The target is Migration and invasion enhancer 1, from Tephritidae.

Target sequence: MENLNKISTAMGKSIQVDVEHCGLCAAHARQCRSLQKYIMNEQPDTDLVCRAGRRGSFEVVINGMLVHSKLQTQAFPSQDDILQRVKNVQAGLPPNYIKAENICTLM

Starting minibinder sequence: SLAKKVIKKIISNLSKKELKGLVGENMNADMINYLLEEFLKEMGVDTSDKDAKMDASLDFYEAYPYAILEILREKGYNDLAERLRKEYDLN

All structures and outcomes here are computed predictions, and none has been tested experimentally.

What does the binder mutation N26D do? Predicted binding is about the same as for the starting design, which remains the reference, the best design so far. Neither Asn nor Asp at this loop position keeps a contact with the target. Elsewhere, binder Asp30 gains a salt bridge to target Arg51, while some packing against target Ala52 and Cys25 is lost.

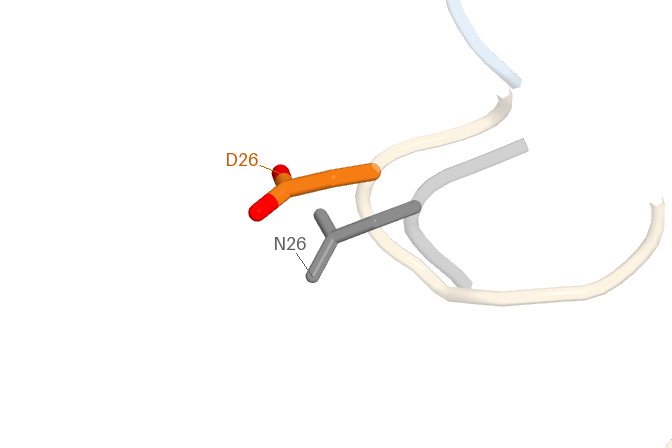
N26D, with the old side chain gray and the new one orange; target residues, blue in close-ups, are too distant to be drawn here. These views use one predicted model apiece and draw its polar contacts as dashes; the text goes by what most predictions agree on, which may be fewer bonds.

How does M27F, an aromatic ring in the same loop, compare? It leaves predicted binding essentially unchanged and is not kept. Like methionine, Phe27 lies against target Gly23 and Leu24, though it loses Arg55. Binder Tyr64 gains a hydrogen bond to the target's Gly23 backbone, but binder Val23 and Tyr88 lose some packing, so gains and losses may cancel.

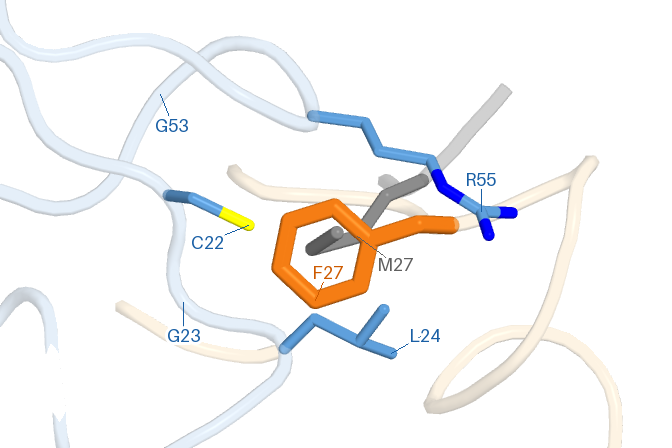
M27F beside target Cys22, Gly23, Leu24, Gly53 and Arg55.

What happens with M27L+A29G+E87Q? This mutant is expected to be a stronger binder and becomes the reference. Leu27 keeps the loop against target Gly23 and Leu24 but lets go of Arg55. In helix 3, Ala29 rested on target Gly53, which Gly29 only grazes. In helix 5, position 87 trades a salt bridge with target Arg55 for packing against Leu24.

Among other shifts, binder Tyr61 reaches target Ala26, and binder Tyr64 hydrogen-bonds to the target's Gly23 backbone. The binder may settle better around this target loop, but no single mutation can take the credit.

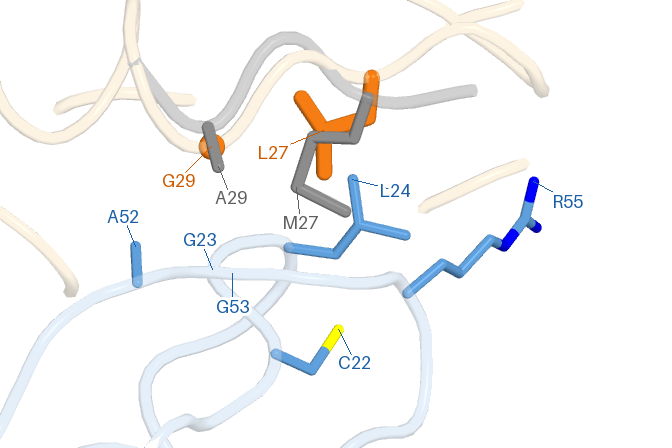
M27L+A29G near target Gly23, Leu24, Ala52, Gly53 and Arg55.

Does E25N, in the binder's loop, make a difference? Predicted binding hardly moves, so the reference stays. Glu25 only brushes target Arg55, whereas Asn25 hydrogen-bonds to it. Binder Tyr64 meanwhile loses its hydrogen bond to the target, perhaps offsetting the gain.

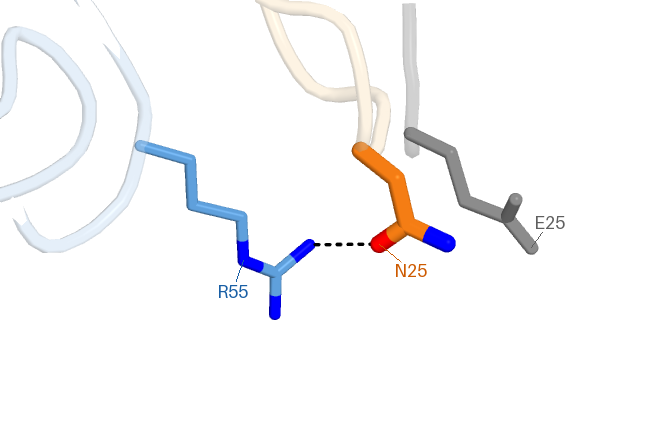
E25N with target Arg55.

What about D51Y, in helix 4? Predicted binding is reduced, and the mutation is dropped. Binder Asp51 forms a salt bridge with Arg33 on the target's helix, while the uncharged tyrosine leans on target Met40 instead. That packing apparently cannot replace the charge pair.

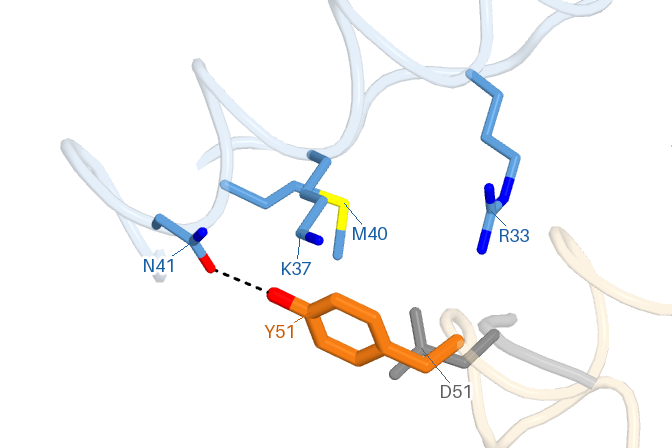
D51Y among target Arg33, Lys37, Met40 and Asn41.

How does M54Y fare, one turn along the same helix? It improves predicted binding, making this mutant the reference. Tyr54 keeps methionine's contacts with target Arg33 and Cys50 and adds Gln36, while binder Leu27 now reaches target Arg55. The broad ring plausibly covers more of the surface where the target's helix meets its strand.

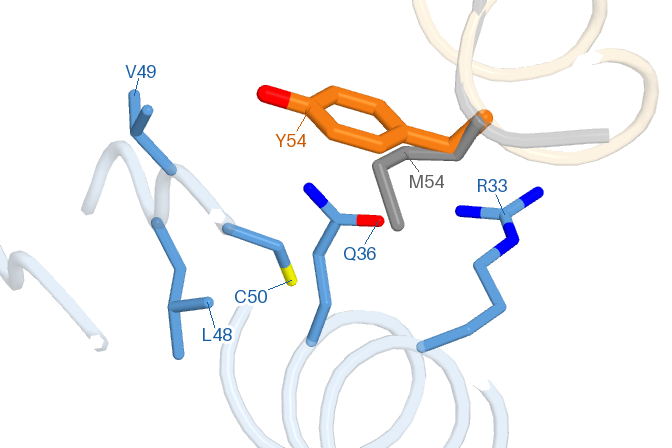
M54Y with target Arg33, Gln36, Leu48, Val49 and Cys50.

What follows from Y54L+D55E+E62W, all in helix 4? The mutant is expected to be a far weaker binder and is set aside. In the reference, Tyr54 supplies packing, and Asp55 and Glu62 form salt bridges with target Arg33 and Arg30, respectively. The mutant cannot be placed reliably on the target, so its contacts are unknown. Removing the charge at 62 is a plausible contributor, but the three effects cannot be separated.

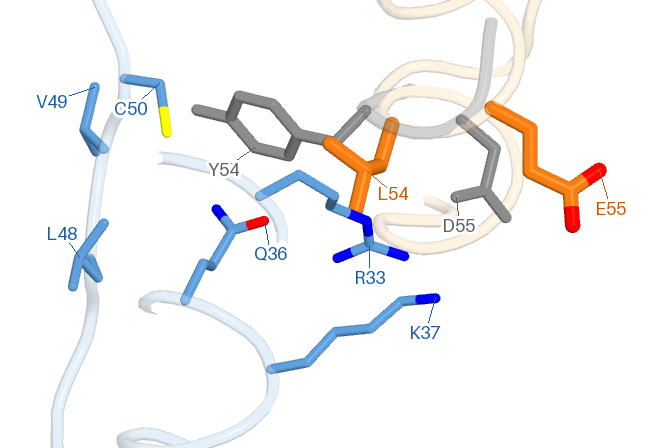
Y54L+D55E laid onto the earlier design's pose, near target Arg33, Gln36, Lys37 and Cys50.

What does the large ring of D51W do? It sharply reduces predicted binding, so Asp51 stays. Trp51 lies against target Lys37 and Asn41, but the salt bridge to Arg33 is gone, and binder Tyr54 slips off target Cys50. As with tyrosine, aromatic surface seems a poor exchange for a negative charge here.

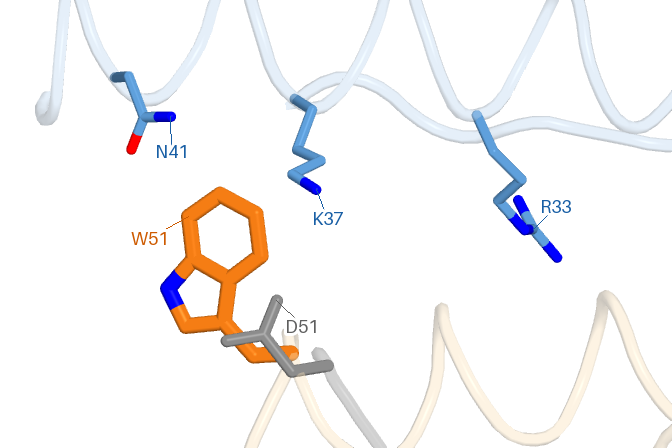
D51W with target Arg33, Lys37 and Asn41.

How does helix 3 respond to N33I? Predicted binding is greatly reduced, and the reference stands. Binder Asn33 sits against target Ala52 and hydrogen-bonds to its backbone. Isoleucine's branched, nonpolar side chain cannot make that bond, which may be why no dependable bound arrangement emerges.

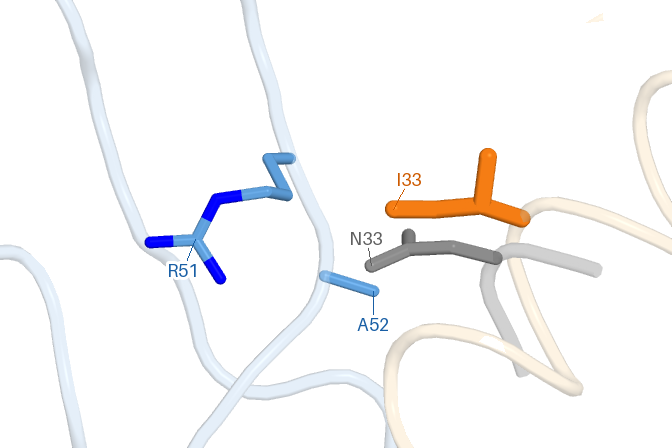
N33I beside target Arg51 and Ala52.

What if E62A shortens a side chain in helix 4? A much weaker binder is expected, so Glu62 is retained. The glutamate rests on target Ala26 and pairs with Arg30, whereas alanine holds no lasting contact. Binder Leu27 also loses target Arg55. Glutamate's reach, its charge or both appear important.

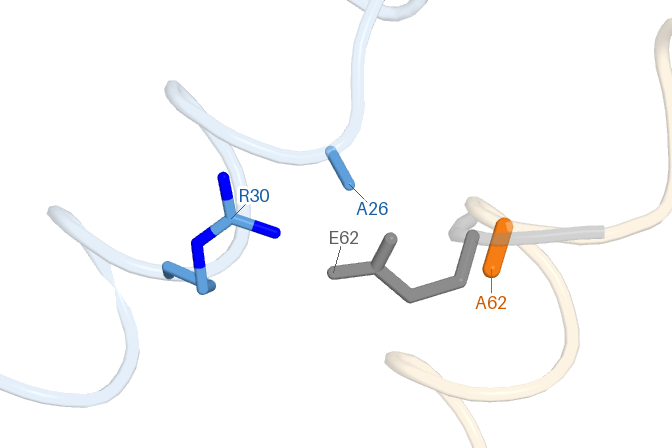
E62A with target Ala26 and Arg30.

What comes of reversing a charge with D51R? Predicted binding falls steeply, and the mutation is discarded. The mutant's position on the target is uncertain, but an arginine facing target Arg33 would probably be repelled. Tyrosine, tryptophan and arginine all remove the carboxylate at 51, suggesting that the lost salt bridge is their shared problem.

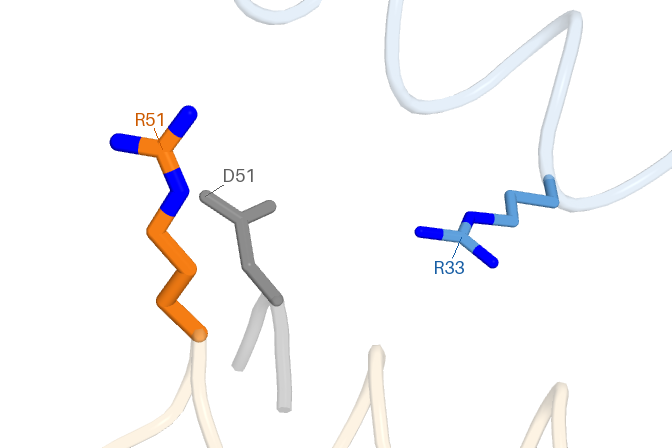
D51R with target Arg33.

How does N33M, with its flexible side chain, compare with the reference? This mutant is expected to bind far more weakly and is not kept. It yields no trustworthy complex. Methionine is unbranched but, like isoleucine, lacks the amide that bonds to the backbone of target Ala52. This points to the lost polar group more than to branching.

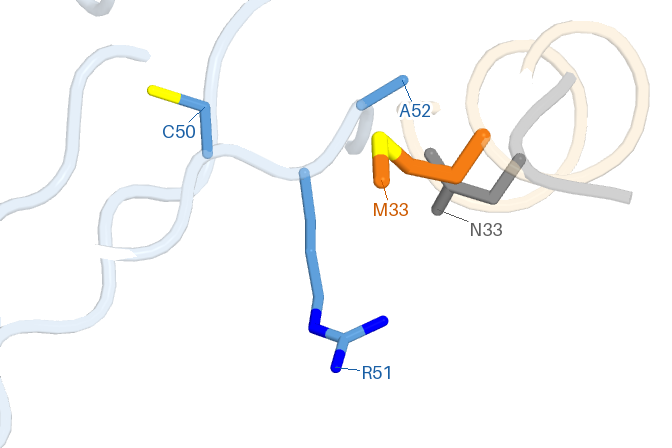
N33M laid onto the earlier design's pose, beside target Cys50, Arg51 and Ala52.

What is the effect of Y64L, in helix 4? Predicted binding is improved, and this mutant is the new reference. By now Tyr64 only skims target Gly23. Leu64 packs against target Leu24, and binder Ile32 joins it there. This hydrophobic cluster may outweigh the contacts that binder Leu27, Tyr54 and Tyr61 lose with target Gly23, Cys50 and Ala26, respectively.

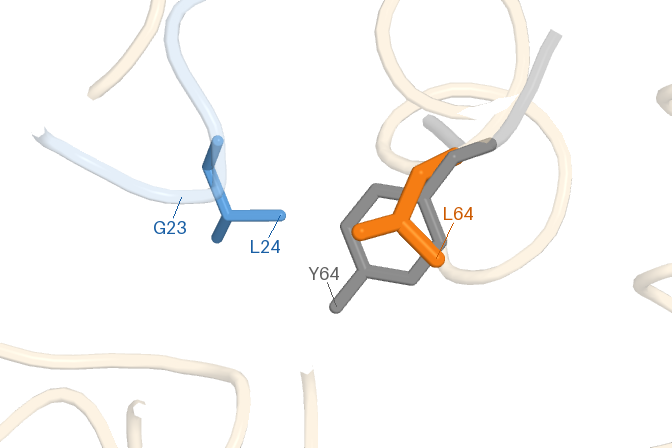
Y64L with target Gly23 and Leu24.

Does G24D, adding a charge to the binder's loop, matter? Predicted binding stays about level, and the glycine is retained. It lies just within reach of target Arg55, but the aspartate finds no steady partner. Binder Tyr54 gains contacts with target Met40 and Asp47 while binder Leu27 loses target Leu24 and Arg55, with no evident net benefit.

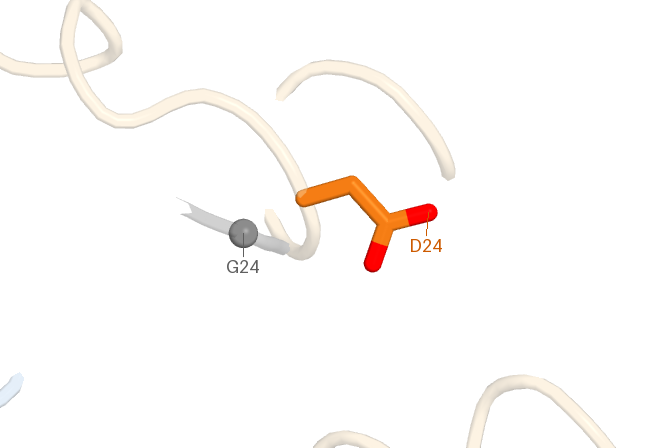
G24D, with no target residue near enough to draw.

What happens when L64R puts a charge in place of leucine? The mutant is expected to bind about as well as the reference, which keeps Leu64. Arg64 exchanges packing on target Leu24 for hydrogen bonds to the backbone of Gly23 and Leu24, and binder Tyr54 gains one to the backbone of target Cys50. Position 64 can apparently engage this target loop through either nonpolar or polar contacts.

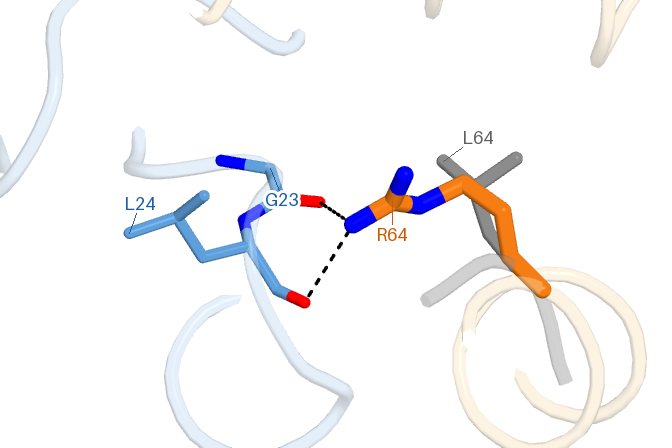
L64R with target Gly23 and Leu24.

How does L58N+L64Q+Q87M fare? Predicted binding is much reduced, and none of the three is carried forward. In the reference, Leu58 lies along target Ala29, Arg30 and Arg33, Leu64 meets target Leu24, and Gln87 now rests on target Arg55. The mutant has no reliable docked position. A polar asparagine in the middle of helix 4's contact face could be costly, but that change is not tested alone.

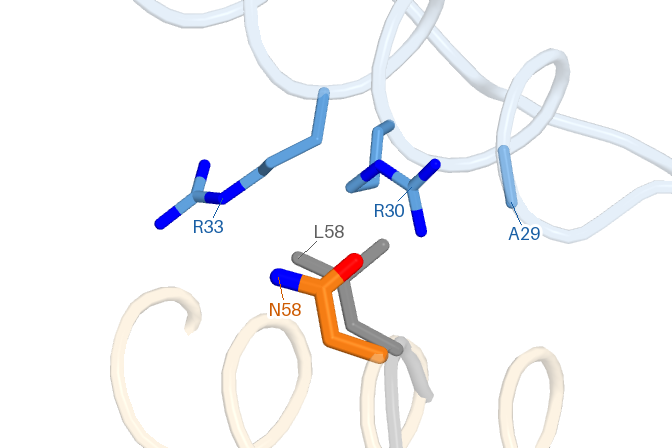
L58N laid onto the earlier design's pose, with target Ala29, Arg30 and Arg33.

What does E25K, a charge reversal in the loop, change? Predicted binding is effectively unchanged, and the reference holds. Lysine, like glutamate, makes only glancing contact with target Arg55. Since asparagine also does about as well, charge seems to matter little here.

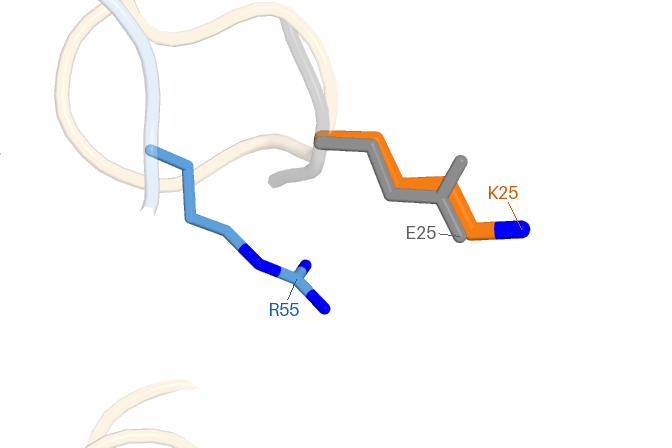
E25K with target Arg55.

The best design overall carries M27L+A29G+M54Y+Y64L+E87Q. It is expected to be a far stronger binder than the starting design, and its interface is predicted with confidence.

Final sequence: SLAKKVIKKIISNLSKKELKGLVGENLNGDMINYLLEEFLKEMGVDTSDKDAKYDASLDFYEALPYAILEILREKGYNDLAERLRKQYDLN

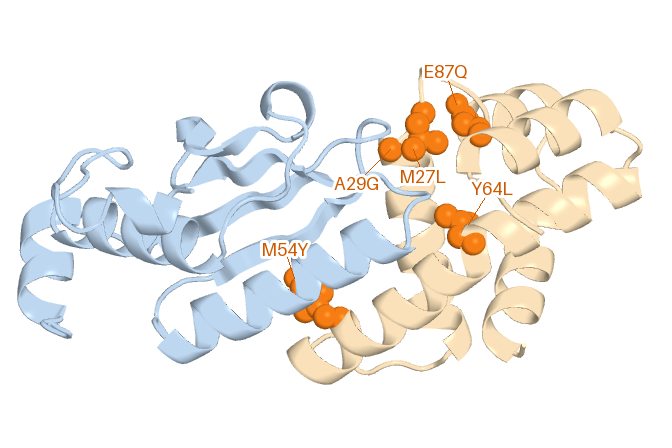
The final complex, with the target pale blue, the binder pale orange and the side chains that differ from the start as orange spheres.

The predictions favor a binder whose helix 4 presents acidic side chains to the target's arginines: Asp51 and Asp55 to target Arg33, and Glu62 to target Arg30. Single mutations support this at 51 and 62. The roles of Asp55, and of binder Lys50 opposite target Asp47, rest mainly on modelled contacts. Among these charges, binder Tyr54, Leu58 and Tyr61 supply packing, with tyrosine preferred to methionine at 54.

In helix 3, the predictions favor Asn33, whose amide can hydrogen-bond to the backbone of target Ala52. Around target Leu24 they favor a hydrophobic cluster of binder Leu27, Ile32, Leu64 and Tyr88, although a backbone-binding arginine does about as well at 64. Binder loop positions 24 to 26 tolerate the substitutions tried. The changes to avoid are aromatic or positive residues at 51, nonpolar residues at 33, and trimming Glu62 to alanine.